# Reshaping a minibinder against a PSP1 C-terminal domain

The target is a PSP1 C-terminal domain-containing protein from a marine sediment metagenome.

Target sequence: MALVGIEIYPTGGMVHVICKKTNLETTDWCLYPLRDGMGLGRIKFICLSSEKTTFLGGEKIRKATPEDRAEFEHRHQIEKKSYQIALEKISSHKLPMKLIATKYPLESSRITFHYTAKERVDFRALVKDLVDLEIILFA

Starting binder sequence: MPRLKSVRMNLYLYRDEDGNPNLMIMIRVRTRDGKEKQFVFLMPVSEDPRRLRRQIRQIYRQFRELKRELFRRFNQ

Folding the sequences together gives this model.
């Protein structure tokens, strides 16, 4: 078993994964598991002696292919576009909410929008936003 | 526009960094082409159980209306 330290692309930060022996090396681009889909990062270290803080026993890391990296970039552009569109809709309709993030991980069929709201969420206003966002995202 | 497969909601109660109660409202809209959109709202809620129950009931009422409107609009 190995503890692998991965620098998260593109935001930075570090994630640690425990996995079986692999052909991975430091500086490799790799995919690491998320709760939904896969993240992309670069391996910074591999440690075989366990000072382990067991987080993800049995998880699988794999090398990222050029196709994986291209698809990640494609989805990242969709995240950016979706974020800007949602932000514009919130602003133009003066909705009482704040957009935190838009996530569309590799190997996921789900795009997720995270919002904060103060005390109330008006679902009727959400119907308009859901319709508008769907039209824009499929255009 | 793809037809809808399902519209679902999950609610999770949690405490933030300051110890204040919040509700995570997860709404998932799946279309028959296999794509899904998830909308996650983080909202402060009351410490008082009676007010919390009223907040949750209102959210379910709004969800039912939302679900009806989405199916009406996208499954015509």
């Amino acid at each position: 078993m190995a503890l692998v330290g991965i620098e998260i692309y593109p935001t930075g930060g570090m994630v640690h994964v425990i996995c079986k022996k692999t052909n991975l090396e430091t500086t490799d681009w790799c995919l690491y598991p998320l709760r939904d889909g896969m993240g992309l990062g670069r391996i910074k270290f591999i440690c075989l002696s366990s000072e382990k803080t067991t987080f993800l026993g049995g998880e699988k890391i794999r090398k990222a292919t050029p196709e994986d990296r291209a698809e990640f970039e494609h989805r990242h552009q969709i995240e950016k576009k979706s974020y800007q569109i949602a932000l514009e809709k919130i602003s133009s309709h003066k909705l009482p909410m704040k957009l935190i993030a838009t996530k569309y991980p590799l190997e996921s069929s789900r795009i997720t929008f995270h919002y904060t709201a103060k005390e109330r969420v008006d679902f009727r206003a959400l119907v308009k936003d859901l319709v508008d966002l769907e039209i824009i995202l499929f255009a | 526009m793809p037809r809808l497969k399902s519209v679902r909601m999950n609610l999770y109660l949690y405490r933030d960094e300051d110890g204040n109660p919040n509700l995570m409202i997860m709404i998932r809209v799946r279309t028959r082409d296999g794509k899904e959109k998830q909308f996650v709202f983080l909202m402060p809620v009351s410490e008082d159980p009676r007010r919390l129950r009223r907040q949750i009931r209102q959210i379910y009422r709004q969800f039912r209306e939302l679900k009806r409107e989405l199916f009406r609009r996208f499954n015509q």

All structures here are computed models of the binder with its target, and all binding outcomes are predictions drawn from them, not measurements.

## 1. Phe41→Tyr/Leu70→Ile

In the starting binder, Phe41 on strand 3 rests against the target's Met97, Tyr115 and Leu126, while Leu70 on the helix touches target Val131. With both changed, the candidate is predicted to bind far more weakly. It cannot be placed reliably on the target, so there are no new contacts to read. Burying a hydroxyl among hydrophobic groups may be costly, as may putting β-branched isoleucine in a helix. The starting design remains the incumbent.

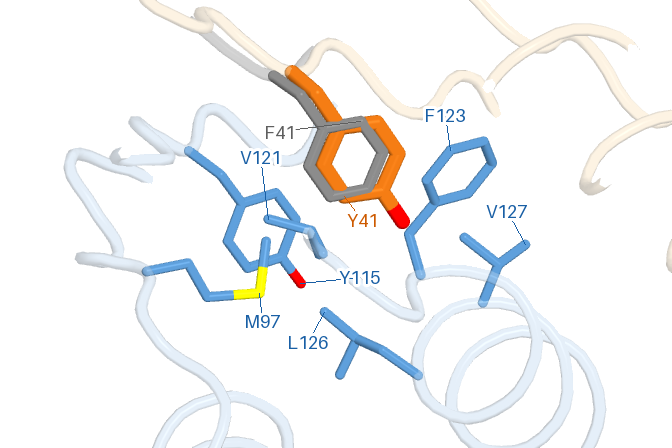
Phe41→Tyr near target Met97, Tyr115 and Leu126, with the old side chain gray, the new one orange and target residues blue. Dashes in these pictures mark polar contacts in a single prediction; only those that persist from model to model count as bonds in the text.

## 2. Leu42→Ile/Arg73→Met

Leu42, on binder strand 3, forms backbone hydrogen bonds with target Tyr115 and Ala117 and leans on Thr116. Arg73, on the helix, has no consistent partner. Predicted binding is about the same, and the incumbent stays. Ile42 keeps the backbone bonds but leaves Thr116, while target Lys128 gains contact with Met73 and a salt bridge to binder Glu69. These gains and losses may cancel.

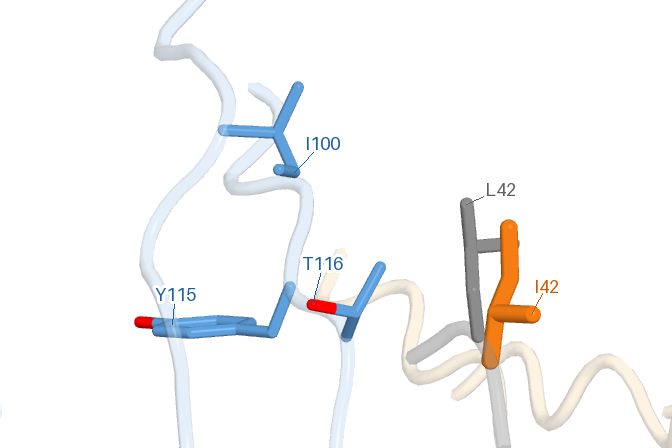
Leu42→Ile beside target Tyr115 and Thr116.

## 3. Lys37→Leu/Glu65→Asp

The binder's Lys37, on strand 3, lies against target Ile111 and Phe138 and forms a salt bridge with Glu134. On the helix, Glu65 touches target Arg124. This candidate is a better predicted binder and becomes the incumbent.

Leu37 gives up the salt bridge and settles among target Val131, Glu134 and Phe138, while Asp65 forms a salt bridge with Arg124. Leucine probably suits its largely hydrophobic surroundings, and the shorter acid may meet the arginine at a better angle. Either could account for the gain.

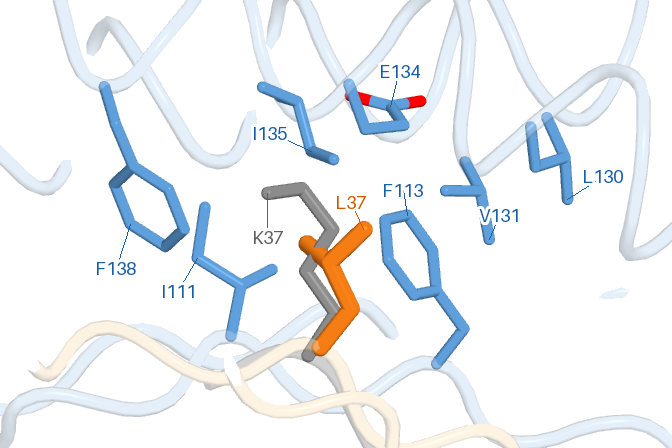
Lys37→Leu among target Ile111, Val131, Glu134 and Phe138.

## 4. Ile25→Val/Leu42→Phe

Ile25, on binder strand 2, only grazes target Phe123, and Leu42 sits against target Thr116 in the paired strands. The changes leave predicted binding essentially level, so neither is kept. Val25 has no lasting target contact, while Phe42 retains the backbone bonds and reaches target His114 as well as Thr116. The ring's wider footprint either adds little or is offset by the smaller valine.

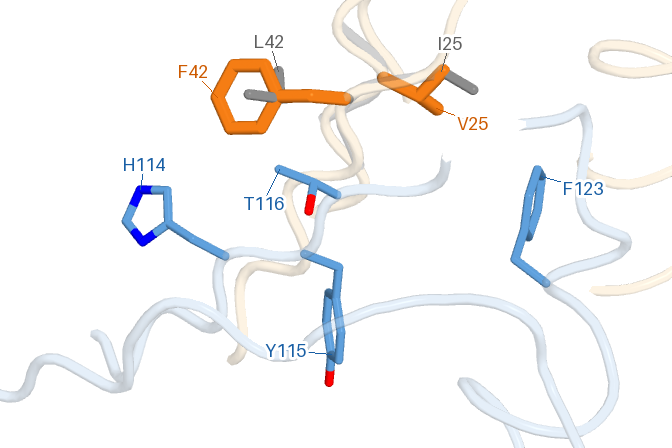
Leu42→Phe and Ile25→Val with target His114, Thr116 and Phe123.

## 5. Gln38→His/Val40→Phe

Both binder positions pair through their backbones with the target's strand. Gln38 also touches target Arg110 and hydrogen-bonds to Thr112, and Val40 meets His114. The candidate is predicted to bind more weakly and is set aside. Backbone pairing survives, but His38 trades the Thr112 hydrogen bond for one to Arg110, and Phe40 spreads across Thr112 and His114. Two neighboring rings on one face of the strand may crowd each other, or the Thr112 bond may be missed.

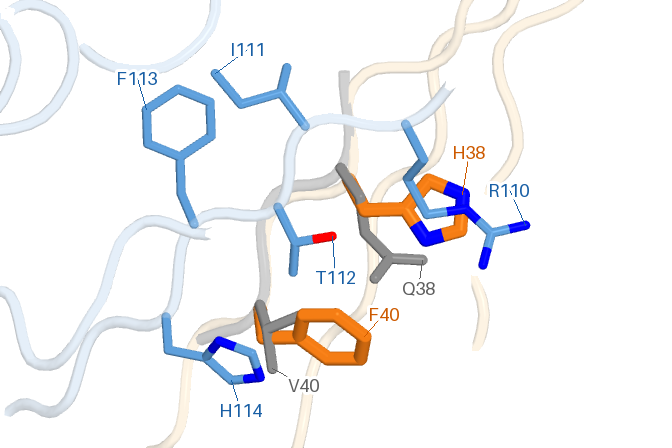
Gln38→His and Val40→Phe opposite target Arg110, Thr112 and His114.

## 6. Gln38→Glu/Leu42→His

Along binder strand 3, Gln38 contacts target Arg110 and Thr112, and Leu42 contacts target Thr116. Replacing them gives a better predicted binder, and both changes carry forward.

Glu38 and His42 keep the same partners, including the hydrogen bond from position 38 to Thr112, so the contacts do not explain the gain. One possibility is electrostatic. Target Arg110 lies near binder Arg28, and an added acid could ease their repulsion even without a salt bridge.

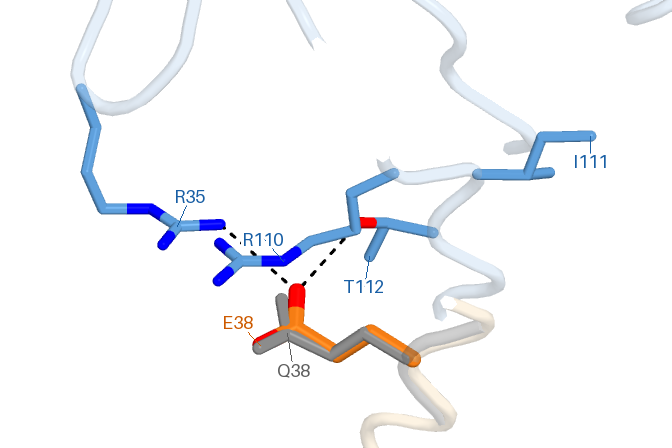
Gln38→Glu near target Arg35, Arg110 and Thr112.

## 7. Phe39→Leu/Ile59→Leu

Phe39 projects from binder strand 3 into a patch formed by target Phe113, Tyr115, Val127, Leu130 and Val131. Ile59, on the helix, meets target Phe123. The candidate is a comparable predicted binder and is not adopted. Leu59 still meets Phe123. Leu39 loses Phe113 and Val131, but binder Leu37 picks up Phe113 and Leu130, suggesting that a hydrophobic neighbor can cover for a smaller side chain.

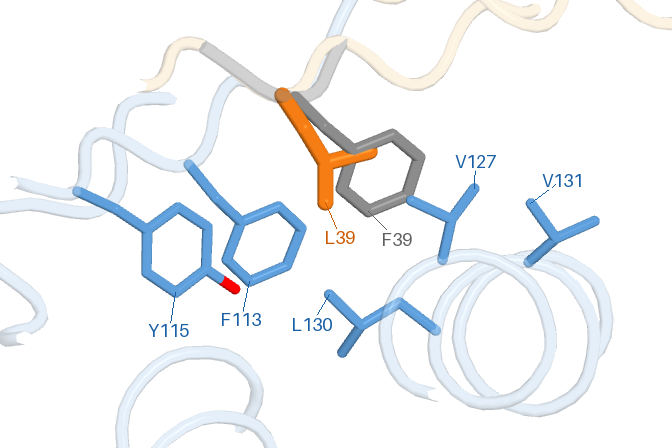
Phe39→Leu among target Phe113, Tyr115, Val127 and Leu130.

## 8. Glu36→Ala/Leu37→Gln

On binder strand 3, Glu36 forms a salt bridge with target Arg110, and Leu37 nestles against target Val131, Glu134, Ile135 and Phe138. The result is a poorer predicted binder, and the incumbent holds. Ala36 keeps the backbone bonds, and binder Glu38 takes over the salt bridge. Gln37 leaves the leucine's partners for target Ile111 and Ile136. With the charge pair replaced, lost hydrophobic contact at position 37 seems the likelier cost.

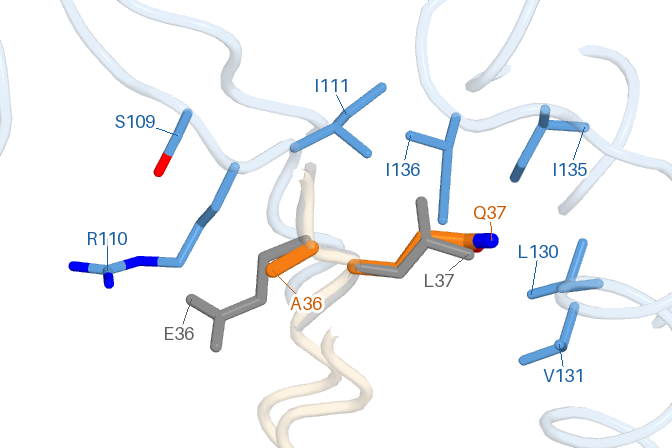
Leu37→Gln and Glu36→Ala near target Arg110, Ile111, Val131 and Ile136.

## 9. Lys35→Glu/Gln62→Tyr

Lys35, early in binder strand 3, touches target Phe138 and hydrogen-bonds to its backbone. Gln62, on the helix, lies along target Asp122, Phe123 and Arg124. Predicted binding hardly moves, and both changes are dropped. Glu35 still touches Phe138 without the hydrogen bond, and Tyr62 adds target Val121. Binder Met43 and Gln55 lose target Arg120, which may offset the ring's extra reach.

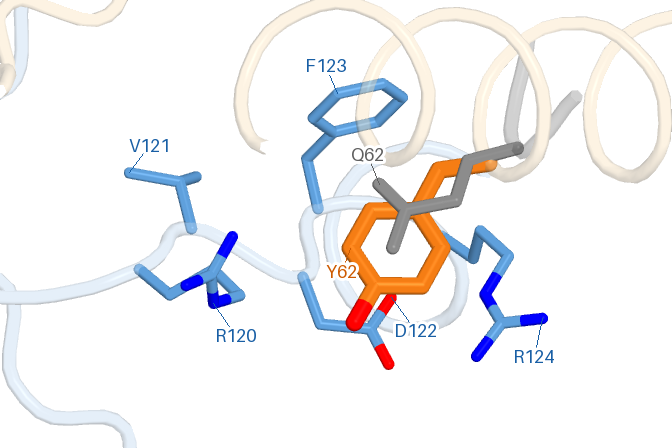
Gln62→Tyr alongside target Val121, Asp122, Phe123 and Arg124.

## 10. Phe39→Ile/Leu66→Ala

The binder's Phe39 occupies the hydrophobic patch between the target's strand and helix, while Leu66, on the binder helix, covers target Phe123, Arg124, Val127 and Lys128. This candidate is predicted to bind more weakly and is discarded. Ala66 reaches only Arg124. Ile39 has the same partners as the tolerated leucine of candidate 7, which points toward the loss of Leu66, although isoleucine's different shape could also matter.

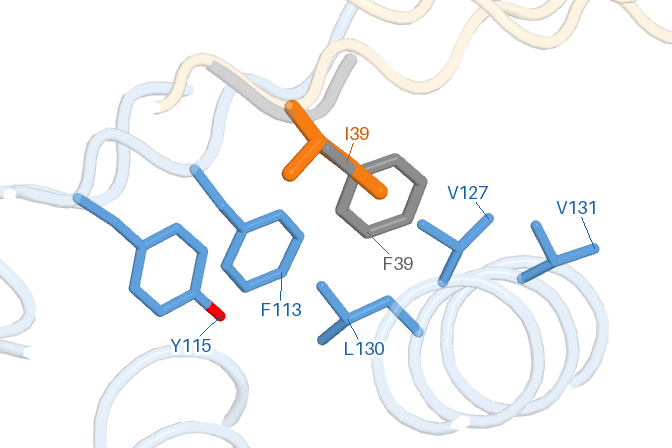
Phe39→Ile facing target Tyr115, Val127 and Leu130.

## 11. Val40→Trp/Met43→Val

On binder strand 3, Val40 touches target His114, and Met43 extends to Arg120 and Val121 in a target loop. The pair yields a poorer predicted binder, leaving the incumbent in place. Trp40 spans target Thr112 and His114, while Val43 touches Glu119 in place of the methionine's partners. As in candidate 5, a large ring at position 40 may fit badly, but the lost loop contacts are also a plausible cause.

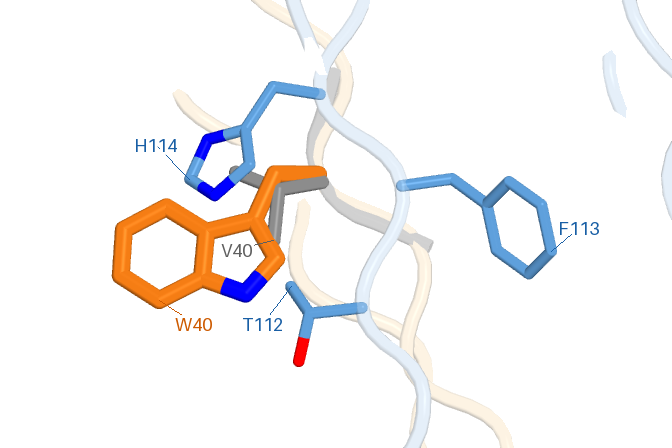
Val40→Trp across from target Thr112 and His114.

## 12. Glu36→Ala/Phe74→Pro

The binder's Glu36 pairs with target Arg110, and Phe74, near the end of the helix, contacts target Val131, Asp132 and Ile135. The candidate is predicted to bind about as tightly as the incumbent, which stays. Binder Glu38 again takes over the salt bridge, and Pro74 makes no stable target contact. Proline may be tolerated because so little helix follows it. The result also strengthens the suspicion that Gln37 is the liability in candidate 8.

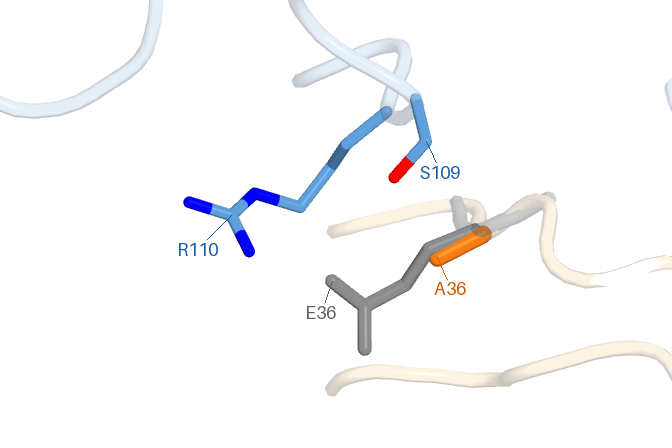
Glu36→Ala beside target Ser109 and Arg110.

## 13. Glu36→Trp/Gln55→Trp

Both binder residues face target arginines: Glu36 bridges to Arg110, and Gln55, on the helix, touches Arg120. With the two tryptophans, the candidate is predicted to bind more weakly and is not kept. Each ring contacts the same arginine as before, and binder Glu38 supplies the salt bridge. However, binder Met43 and Pro44 lose contacts along the target loop from Glu119 to Val121, so added bulk may be disturbing that end of the interface.

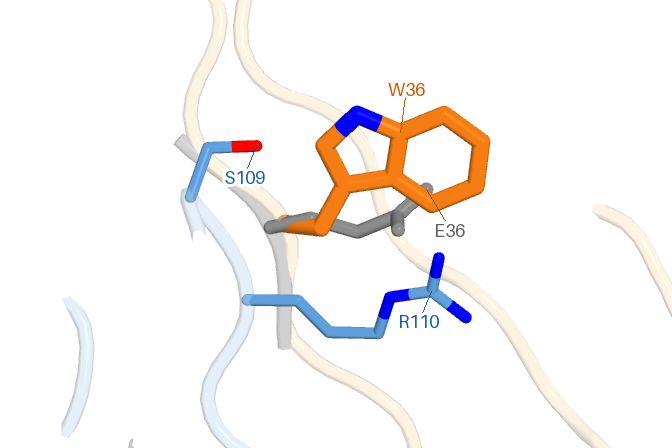
Glu36→Trp next to target Ser109 and Arg110.

## 14. Glu38→Ser/Val40→Ile

In the incumbent, Glu38 lies against target Arg110 and hydrogen-bonds to Thr112, while Val40 touches target His114. This candidate is a poorer predicted binder, and neither change survives. Ser38 keeps the backbone pairing but lacks both the charge and the Thr112 bond, while Ile40 adds contact with Thr112. Losing the acid is a plausible cause, in keeping with candidate 6, although neither change is tested alone.

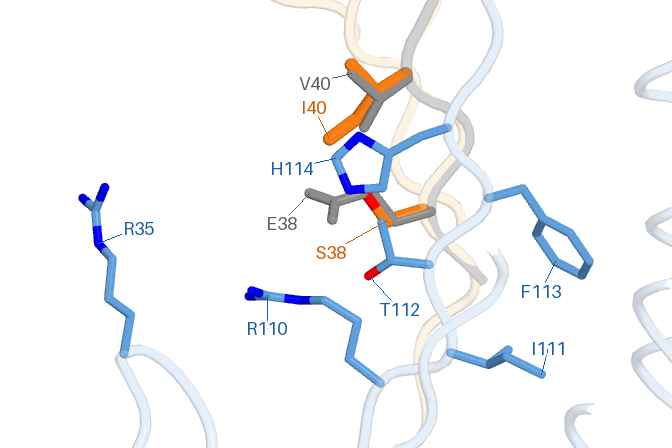
Glu38→Ser and Val40→Ile along target Arg110, Thr112 and His114.

## 15. Thr31→Phe/Met43→Glu

Thr31, on binder strand 2, touches target Ile135, and Met43 rests on target Arg120 and Val121. The candidate is predicted to bind more tightly and takes over as the incumbent.

Phe31 lies against Val131 and Glu134 on the target helix, and Glu43 forms a salt bridge with Arg120. Binder Leu37 also gains target Ile111 and Leu137. More hydrophobic contact at one end, a charge pair at the other, or both seem to outweigh some lost hydrogen bonds and the approach of binder Asp33 to the like-charged Glu134.

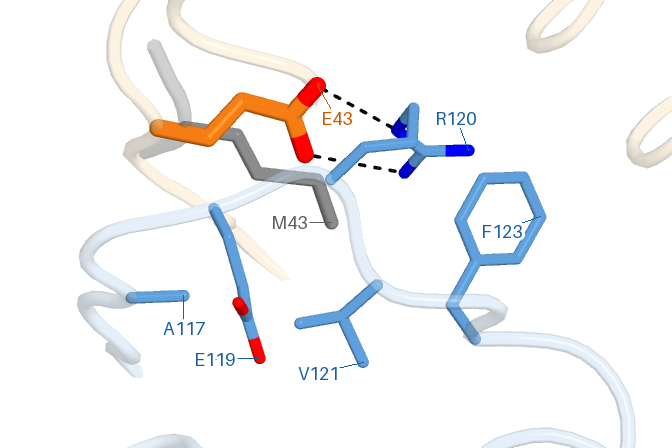
Met43→Glu near target Glu119, Arg120 and Val121.

## 16. Asp65→Glu/Leu66→Met

On the binder helix, Asp65 forms a salt bridge with target Arg124, and Leu66 contacts target Phe123, Arg124 and Val127. Predicted binding is much the same, so the incumbent is retained. Glu65 preserves the bridge, and Met66 keeps the leucine's partners. Either acid seems to serve at this stage, which hints, without proving it, that Leu37 matters more in candidate 3.

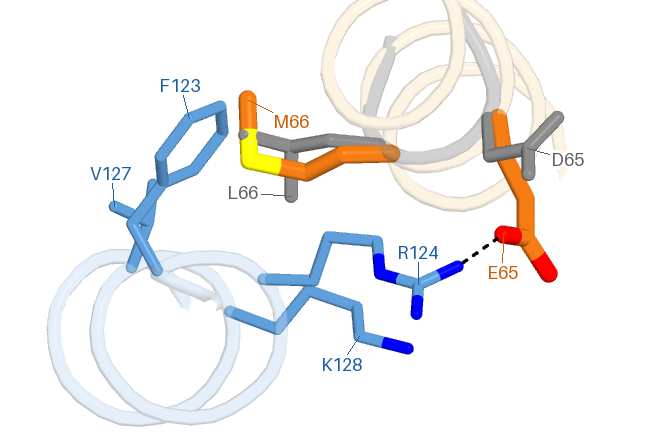
Leu66→Met and Asp65→Glu against target Phe123, Arg124 and Val127.

## 17. Gln62→Ile/Phe74→Leu

The binder's Gln62 now hydrogen-bonds to target Arg120 and touches Asp122, Phe123 and Arg124. Farther along the helix, Phe74 meets target Val131 and Asp132. The candidate is a similar predicted binder and is passed over. Ile62 retains only Phe123 and Arg124, and Leu74 merely brushes its partners. Neither the hydrogen bond nor the ring appears essential.

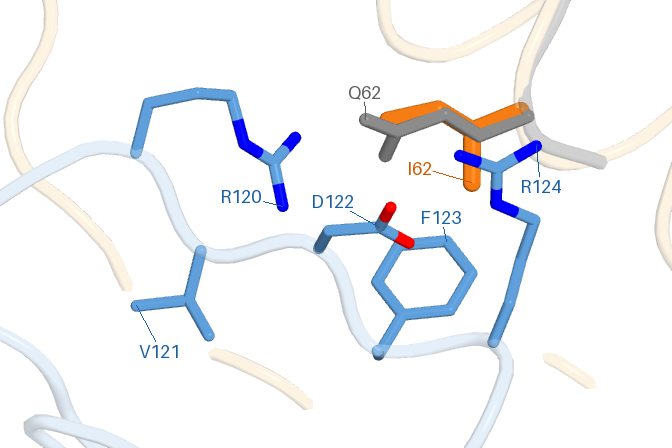
Gln62→Ile near target Arg120, Phe123 and Arg124.

## 18. Phe39→Glu/Glu43→Ser

On binder strand 3, Phe39 sits in the target's hydrophobic patch, and Glu43 pairs with target Arg120. Weaker binding is predicted, and the incumbent stands. Glu39 keeps most of the ring's neighbors and hydrogen-bonds to target Tyr115, but that bond probably cannot repay the cost of taking a charge out of water. Ser43 loses the salt bridge and only skims the target loop, so both changes may contribute.

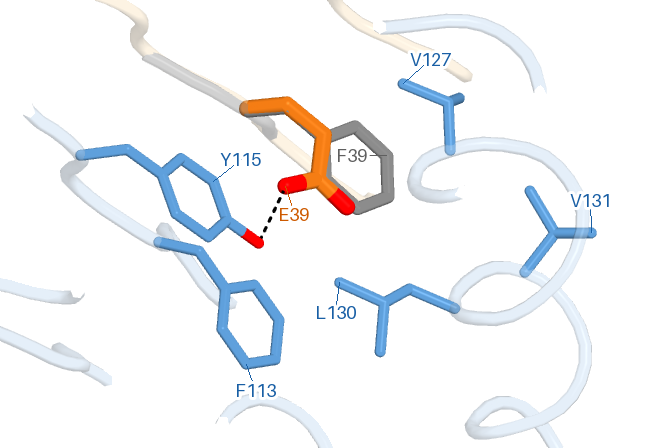
Phe39→Glu among target Phe113, Tyr115, Val127 and Leu130.

## 19. Val40→Ile/Gln62→Trp

The binder's Val40 touches target His114, while Gln62 contacts target Arg120 and Asp122 through Arg124. Predicted binding is effectively unchanged, and the changes are not kept. Ile40 adds target Thr112, and Trp62 spreads from Arg120 to Arg124. Binder Glu43 loses its salt bridge to Arg120, perhaps cancelling any benefit. The apparent tolerance of Ile40 here points to Ser38 as the likelier problem in candidate 14.

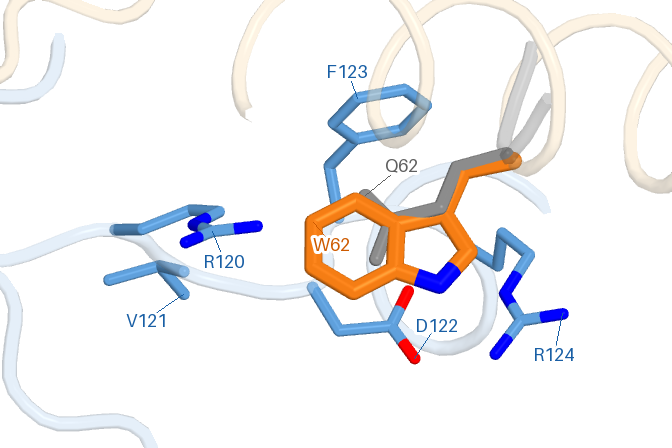
Gln62→Trp alongside target Arg120 through Arg124.

## The resulting design

Candidate 15 is the best design overall and a far better predicted binder than the start. It carries Thr31→Phe/Lys37→Leu/Gln38→Glu/Leu42→His/Met43→Glu/Glu65→Asp.

Final binder sequence: MPRLKSVRMNLYLYRDEDGNPNLMIMIRVRFRDGKELEFVFHEPVSEDPRRLRRQIRQIYRQFRDLKRELFRRFNQ

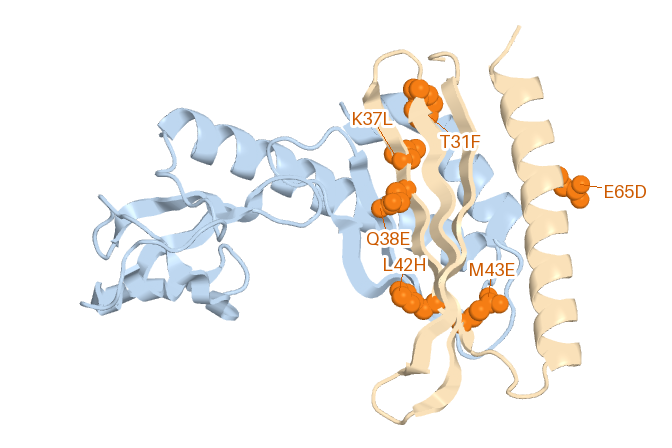
The final complex, with the target pale blue, the binder pale orange and side chains that differ from the start as orange spheres.

## What this target wants from a binder

The predictions favor a binder strand that pairs with the target from Ser109 to Ala117, through the backbones of binder positions 36, 38, 40 and 42. Between these, they favor hydrophobic side chains: leucine at 37, phenylalanine or leucine at 39, and phenylalanine at 41. Leucine or methionine at binder position 66 covers target Phe123 and Val127, and binder Phe31 may usefully extend the contact along that helix.

Around this core, the predictions favor acids facing the target's arginines: binder Glu38 near Arg110, Glu43 at Arg120, and either acid at position 65 for Arg124. Binder positions 42, 62 and 74 appear permissive.

Because the changes come in pairs, individual liabilities are inferred. The predictions argue against polar groups at binder positions 37, 39 and 41, large rings at 40, tryptophans at both 36 and 55, and small side chains at 38, 43 and 66. They reward matching the local chemistry more consistently than simply touching more of the target.